Designing an antibody against a Bacteroidota dehydratase

One lysine on a helix of 4a-hydroxytetrahydrobiopterin dehydratase, our target from Bacteroidota, is surrounded by both chains of the starting antibody Fv. All structures and effects on binding described here come from computation, and none has been measured.

Target: MWSETNNKLERTFEFKDFKESIAFIQLVAFAAEKMDHHPEIYNLYNKVELKLCTHSAGDTITAKDKKLAAEIDVIYDGHFNNGK

Starting antibody: VH: QVQLLESGGKLVKPGGSLRLSCAASGFKIKKYLLIWIRQAPGKGLEWISYIYEGEGLIIYADSLMGRFTISRDNAKNSLYLQMNSLRTEDTAVYYCARAADQFSSSFGFNDAIAHWGQGTLVTVSS VL: DIVMTQSPLSLPVTPGEPASISCRSSQSLVDSNGYASLEWYLQKPGQSPQLLIYLVSNRFSGVPDRFSGSGSGTDFTLKISRVEAEDAGVYYCMQTFFKTSTFGGGTKVEIK

Here is the predicted structure of the unmutated complex.
Amino acid sequence: MWSETNNKLERTFEFKDFKESIAFIQLVAFAAEKMDHHPEIYNLYNKVELKLCTHSAGDTITAKDKKLAAEIDVIYDGHFNNGK
Amino acid sequence: QVQLLESGGKLVKPGGSLRLSCAASGFKIKKYLLIWIRQAPGKGLEWISYIYEGEGLIIYADSLMGRFTISRDNAKNSLYLQMNSLRTEDTAVYYCARAADQFSSSFGFNDAIAHWGQGTLVTVSS
Amino acid sequence: DIVMTQSPLSLPVTPGEPASISCRSSQSLVDSNGYASLEWYLQKPGQSPQLLIYLVSNRFSGVPDRFSGSGSGTDFTLKISRVEAEDAGVYYCMQTFFKTSTFGGGTKVEIK
């Protein structure tokens, strides 16, 4: 679940292994490029931490962040969160 | 046919609690942004909260001060608003709503409110 | 906190004449790609609100072409080229650009 911290939306995702975490990051990258709106991405082995904010609006949360978060959730549920 | 039907509005005393329900049909609520909006008698519209598709990112209006909780039950295709510590200024018609399908390019996403229920009246009075 | 200011508060109009409603935001609603998340709604007497315009200038499905929206930055306008009796009601602008969303205070259009 996304949380609000320091004017950003943040979520950490866990995967089976490094290969799956990288595949997830690549799918997120396609969504980000389509929206022309990009997250901060941190990856350590099977964990991916994403942070979203809008710099052009004064480093705050906007509709772009909310929509990208929702799209990222759809990616995770559709490809990596089987059985949920 | 997209439909939203609010229920549960009634007279309550200040300090009381009330849960509003919104039954959705014609779409899956997990797939769409859902919204609560209210309108005090003779006043304008006030946005209350969003619950987004997917994992359900939730955003509240600052004025609620944590007294209201939005939730959904995907299996029952229903949206809820739990209202606690009610005040007389919470007296309003409460609308359940859903965002439009996205019509713009990937750069122009929006949260426009295309489908509105008929509203349910909550009266907070001694 | 984003404040949305509408003017006029009340607008009496003769049928067949044009009408213009202003909405001003306290901060720019335009993103880096030039899109602004600004909507217009109409609430007819005794009815739920209905969406008229999204993303400043796009008419929602079924909205007559006499309605048009324009503007950028902080200043936005809804125009009705020829007001009809069914257009009576309260018009609201709404920003959906920031984390929290804000309606304007409303403009009541009355048919004389």

Numbering runs sequentially along each chain. The lysine is target K66, which lies between the heavy-chain CDR-H2 and CDR-H3 loops and light-chain CDR-L3. Each design modifies the running best, initially this starting antibody, and is compared with it.

Design 1. Problem: What happens with heavy-chain L to F at position 57 and N to Q at position 110? Solution: Predicted binding is reduced. L57 in CDR-H2 rests against target L9 and K66, while N110 in CDR-H3 has no consistent partner. A phenyl ring may crowd the leucine's space, but the variant cannot be placed reliably, and neither substitution can be singled out.

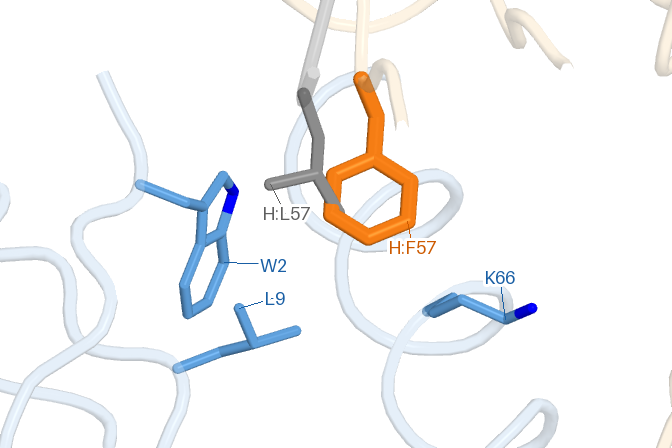
Heavy-chain L57F near target W2, L9 and K66, with the old side chain gray, the new one orange and target residues blue. Dashes in these pictures mark polar contacts in a single prediction; the description keeps to bonds found in a majority of the models.

Design 2. Problem: How does heavy-chain Y to W at position 52 fare? Solution: Predicted affinity falls. This CDR-H2 tyrosine lies against target K66 and hydrogen-bonds to it. Tryptophan is bulkier and lacks the hydroxyl, either of which could matter, though its placement is uncertain.

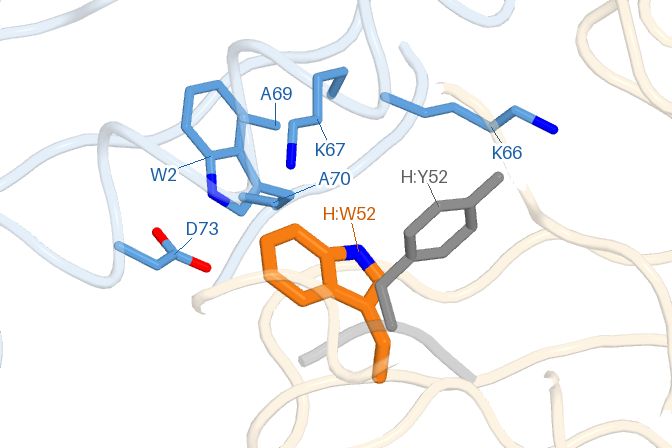
Heavy-chain Y52W with target W2, K66, K67, A69, A70 and D73.

Design 3. Problem: What does light-chain F to M at position 98 do? Solution: It is predicted to impair binding. F98 in CDR-L3 contacts target T60, and its backbone hydrogen-bonds to K66. Flexible methionine may support this arrangement less well than a rigid ring, but no dependable structure confirms that.

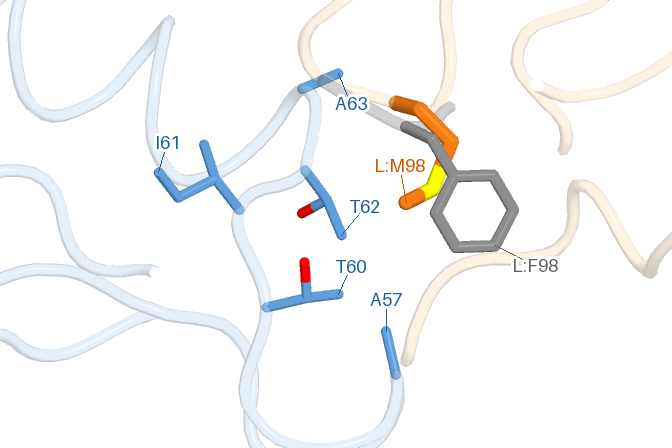
Light-chain F98M beside target A57 and T60 through A63.

Design 4. Problem: What follows from light-chain D to N at position 31 and T to V at position 96? Solution: Predicted binding is weaker. D31 in CDR-L1 forms a salt bridge with target K64, which neutral asparagine cannot do. T96 in CDR-L3 only grazes target A63. The lost charge is a plausible cause, although the substitutions come together and the modelled complex is unreliable.

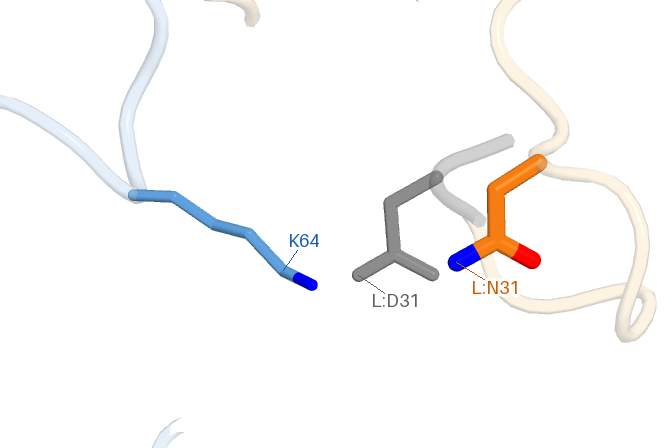
Light-chain D31N, laid onto the earlier design's pose, with target K64.

Design 5. Problem: What about heavy-chain F to Q at position 107 with light-chain F to D at position 98? Solution: The pair is predicted to impair binding. Two rings give way to polar groups, one in CDR-H3 against target M35 and the other against target T60. Losing nonpolar surface could hurt at either site, and the new contacts are unresolved.

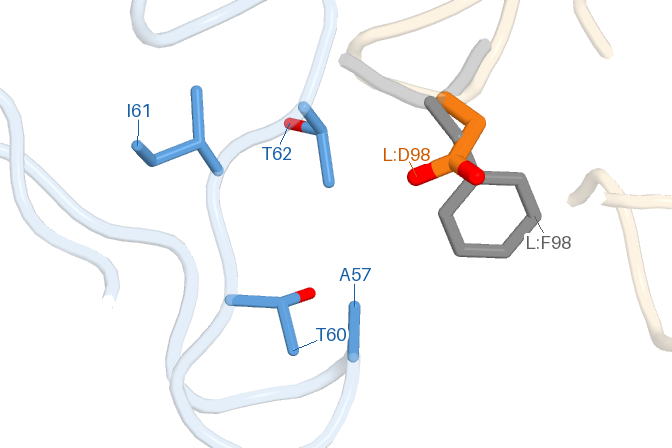
Light-chain F98D with target A57, T60, I61 and T62.

Design 6. Problem: How do heavy-chain S to T at position 106 and light-chain F to L at position 98 perform? Solution: Predicted affinity drops. S106 in CDR-H3 touches target K34 and hydrogen-bonds to its backbone. Threonine adds a methyl there, while leucine replaces the ring beside target T60. With two changes and no trustworthy structure, the cause stays open.

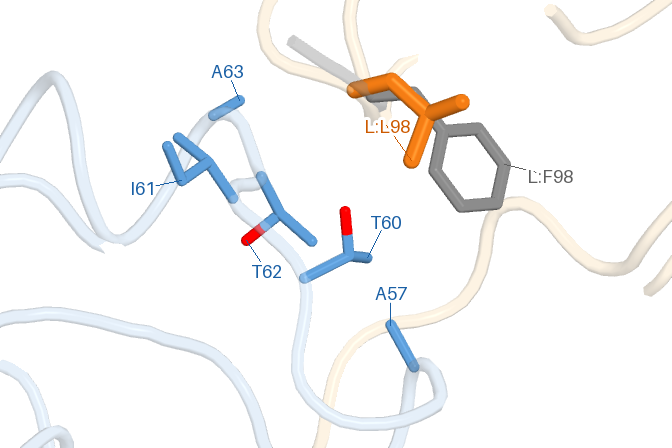
Light-chain F98L near target A57 and T60 through A63.

Design 7. Problem: What is the effect of heavy-chain E to P at position 53? Solution: Predicted binding is greatly improved, and this becomes the running best. The CDR-H2 glutamate pairs with target K67 and leans on A70, whereas proline just brushes A70 and D73. Heavy-chain Y52 loses its hydrogen bond to target K66, but the heavy-chain G56 backbone gains one to target D73, and heavy-chain F103 meets target A70. Proline may hold the loop in a better-fitting shape, and it also removes a negative charge near the acidic D73.

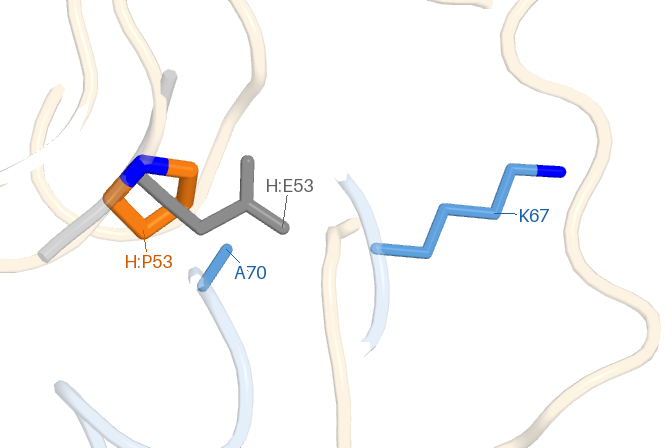
Heavy-chain E53P with target K67 and A70.

Design 8. Problem: What comes of heavy-chain Y to H at position 50? Solution: Predicted binding is reduced. Histidine contacts target K66 more fully than this CDR-H2 tyrosine does. However, heavy-chain G56 loses its backbone hydrogen bonds to target W2 and D73, and heavy-chain I58 leaves target M1. The tyrosine may help position the rest of the loop.

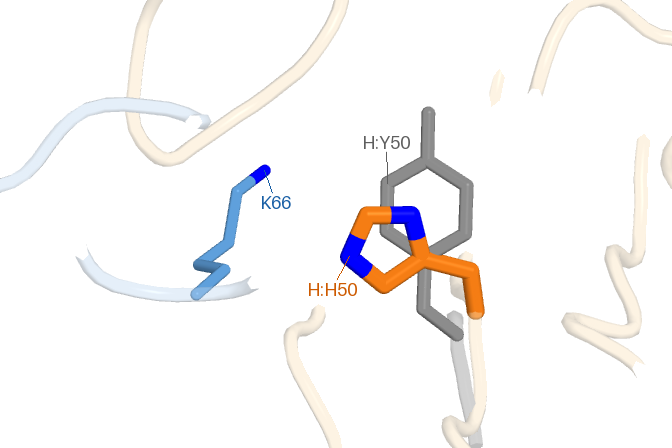
Heavy-chain Y50H beside target K66.

Design 9. Problem: How does light-chain K to A at position 99 compare? Solution: Predicted affinity falls. This CDR-L3 lysine lies against target E4 and I61 and forms a salt bridge with E4. Alanine keeps the I61 contact and the backbone hydrogen bonds to target I61 and K66, but no longer reaches E4. A new contact between heavy-chain S105 and target M35 apparently does not compensate.

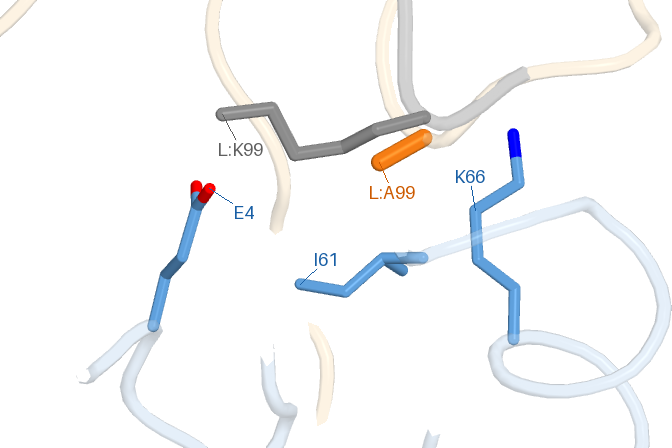
Light-chain K99A with target E4, I61 and K66.

Design 10. Problem: What happens with heavy-chain Y to H at position 52 and light-chain T to R at position 96? Solution: Predicted binding is much weaker. Y52 now rests on target K66 and A70, and histidine offers a smaller, more polar ring. Arginine brings bulk and charge where T96 hardly meets target A63. Either could be responsible, and the variant has no reliable placement.

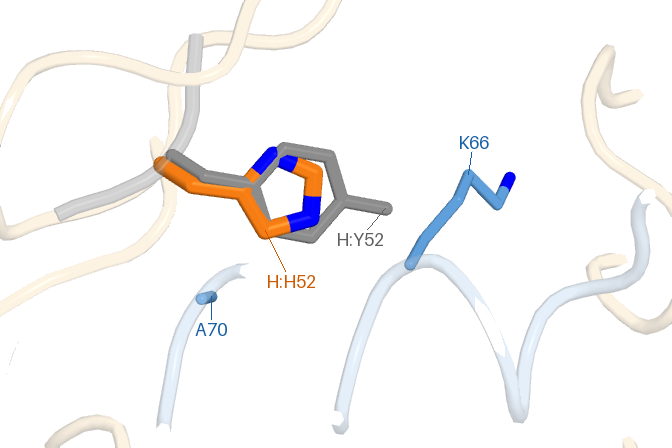
Heavy-chain Y52H near target K66 and A70.

Design 11. Problem: What does light-chain D to Y at position 31 do? Solution: Predicted affinity falls sharply. In the running best, the aspartate only skims target K64, so direct contact explains little. A large neutral ring may fit poorly beside that lysine, although the resulting structure is too uncertain to tell.

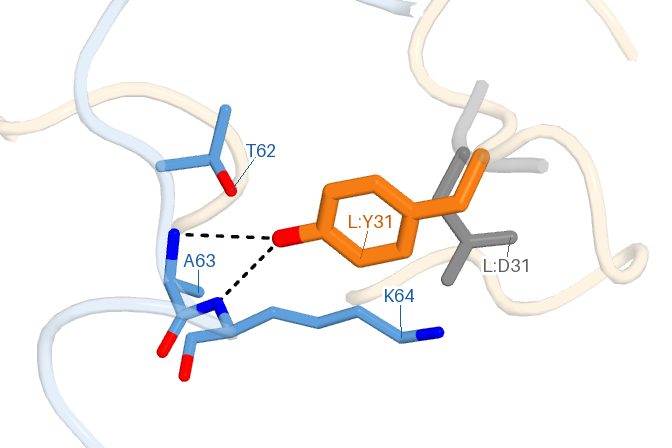
Light-chain D31Y with target T62, A63 and K64.

Design 12. Problem: How do heavy-chain Y to L at position 52 and F to G at position 107 fare? Solution: Together they are predicted to impair binding severely. One ring is taken from target K66 and A70, another from target K34 and M35. Glycine may also loosen CDR-H3. No credible pose emerges, and the two effects cannot be separated.

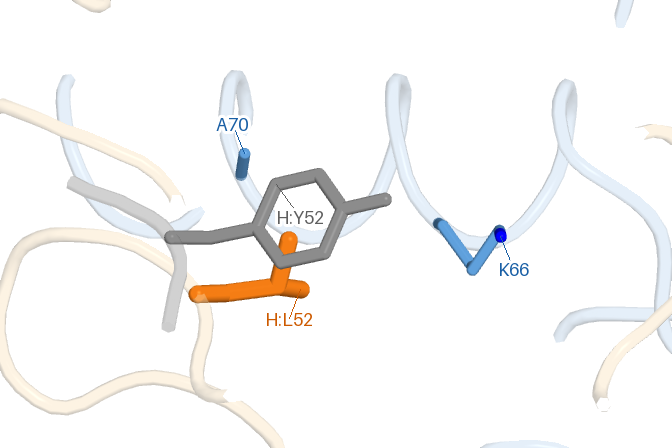
Heavy-chain Y52L beside target K66 and A70.

Design 13. Problem: What follows from light-chain K to L at position 99? Solution: Predicted binding is stronger, giving a new running best. Leucine gives up the salt bridge to target E4 and the backbone hydrogen bond to I61. It still touches both residues, keeps its backbone bond to target K66, and now lies against that lysine too. Taken with the alanine result, this suggests that filling the space with hydrocarbon matters more here than charge.

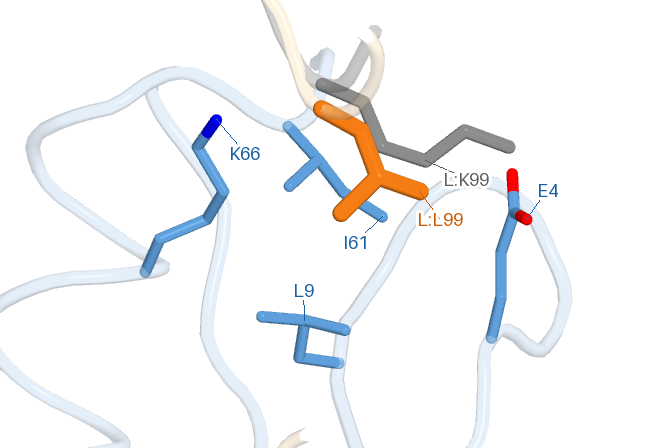
Light-chain K99L with target E4, L9, I61 and K66.

Design 14. Problem: What about heavy-chain Y to F at position 52? Solution: Predicted binding is reduced. Both rings sit against target K66 and A70, so the contacts do not explain the difference. The hydroxyl appears to contribute even without a hydrogen bond to the target.

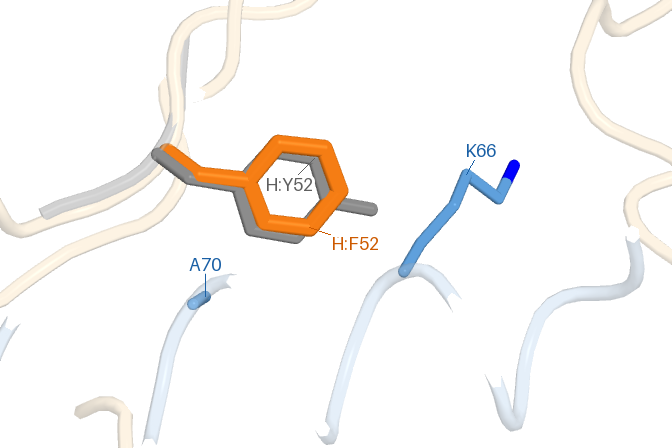
Heavy-chain Y52F near target K66 and A70.

Design 15. Problem: How does light-chain Y to R at position 35 perform? Solution: It is predicted to impair binding. The CDR-L1 tyrosine covers target A63 and K64, whereas arginine finds no stable partner, perhaps because nearby lysines repel it. Light-chain D31 moves against target K64 but loses its contacts with target S56 and A57, including a hydrogen bond to S56.

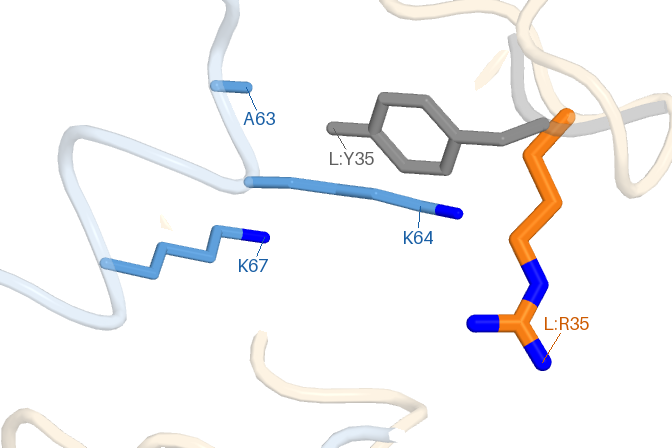
Light-chain Y35R with target A63, K64 and K67.

Design 16. Problem: What is the effect of heavy-chain L to I at position 57? Solution: Predicted affinity drops steeply. Leucine touches target W2, L9 and K66, while isoleucine keeps W2 and trades the other two for A69. Light-chain S32 also loses a hydrogen bond to the target S56 backbone. The side chains are isomers, so shape probably matters more here than hydrophobicity alone.

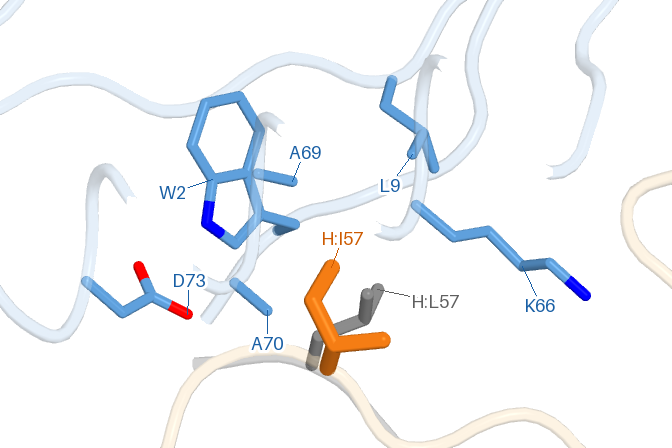
Heavy-chain L57I among target W2, L9, K66, A69, A70 and D73.

Design 17. Problem: What comes of light-chain D to S at position 31? Solution: Predicted binding is far weaker. In the running best, aspartate hydrogen-bonds to target S56, touches S56 and A57, and forms a salt bridge with K64. Serine merely touches S56, and heavy-chain G56 loses its bond to target D73. Like the asparagine and tyrosine variants, this is consistent with a need for a compact acid.

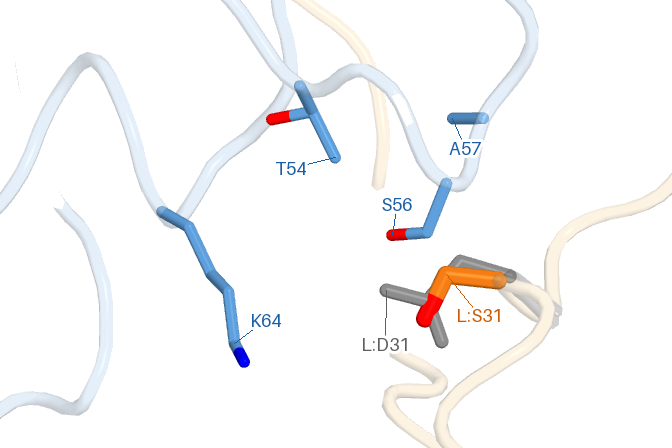
Light-chain D31S with target T54, S56, A57 and K64.

Design 18. Problem: What happens with light-chain N to D at position 33 and T to R at position 100? Solution: Predicted binding is improved, and the pair joins the running best. In CDR-L1, N33 only grazes target S56 and K64, whereas aspartate hydrogen-bonds to the first and forms a salt bridge with the second. In CDR-L3, arginine pairs with target E4 where threonine has no lasting contact. Light-chain L99 also regains the backbone bond to target I61. Both new charges complement the target, but their individual contributions are unknown.

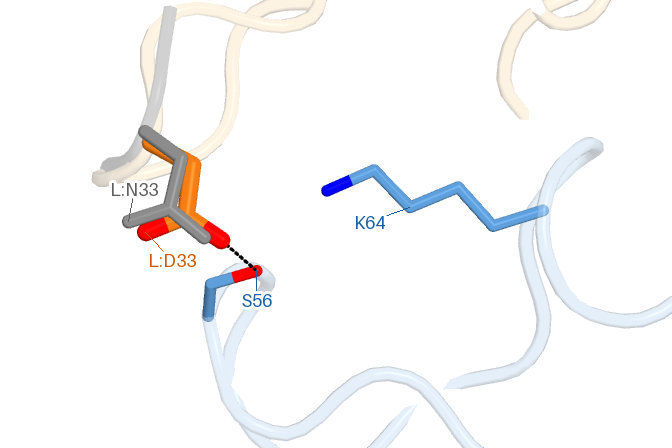
Light-chain N33D beside target S56 and K64.

Design 18 is the overall best, carrying heavy-chain E53P and light-chain N33D, K99L and T100R. Its predicted binding is far stronger than the starting antibody's, and its interface is modelled with confidence.

Final antibody: VH: QVQLLESGGKLVKPGGSLRLSCAASGFKIKKYLLIWIRQAPGKGLEWISYIYPGEGLIIYADSLMGRFTISRDNAKNSLYLQMNSLRTEDTAVYYCARAADQFSSSFGFNDAIAHWGQGTLVTVSS VL: DIVMTQSPLSLPVTPGEPASISCRSSQSLVDSDGYASLEWYLQKPGQSPQLLIYLVSNRFSGVPDRFSGSGSGTDFTLKISRVEAEDAGVYYCMQTFFLRSTFGGGTKVEIK

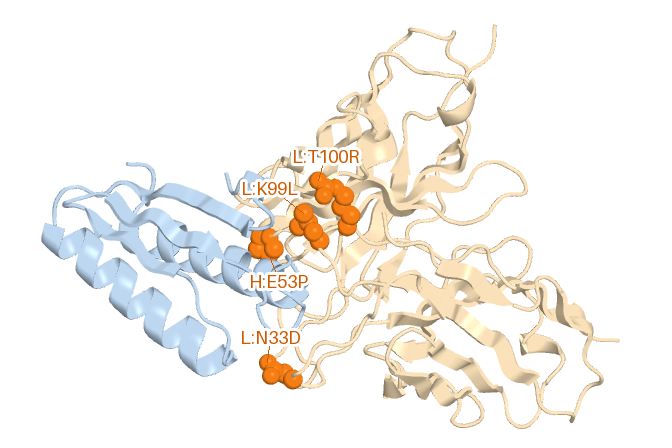
The whole final complex, with the target pale blue, the antibody pale orange and side chains that differ from the start as orange spheres.

What does this target want? The predictions favor enclosing target K66 with heavy-chain Y52, L57 and I59 and light-chain L99, while heavy-chain D111 answers its charge. They favor proline at heavy-chain position 53 and tyrosine at 50, apparently to shape CDR-H2. Aromatic rings cover the neighboring surface: heavy-chain F103 and F109 along the target helices, light-chain Y35 on target A63 and K64, and light-chain F97 and F98 on the preceding target loop.

The favored charges are light-chain D31 and D33 facing target S56 and K64, and light-chain R100 facing target E4, with D33 and R100 supported only as a pair. The predictions argue against neutralizing light-chain D31, shrinking light-chain position 99 to alanine, or putting arginine at light-chain position 35. Even conservative substitutions at heavy-chain Y52 and L57 or light-chain F98 are predicted to weaken binding.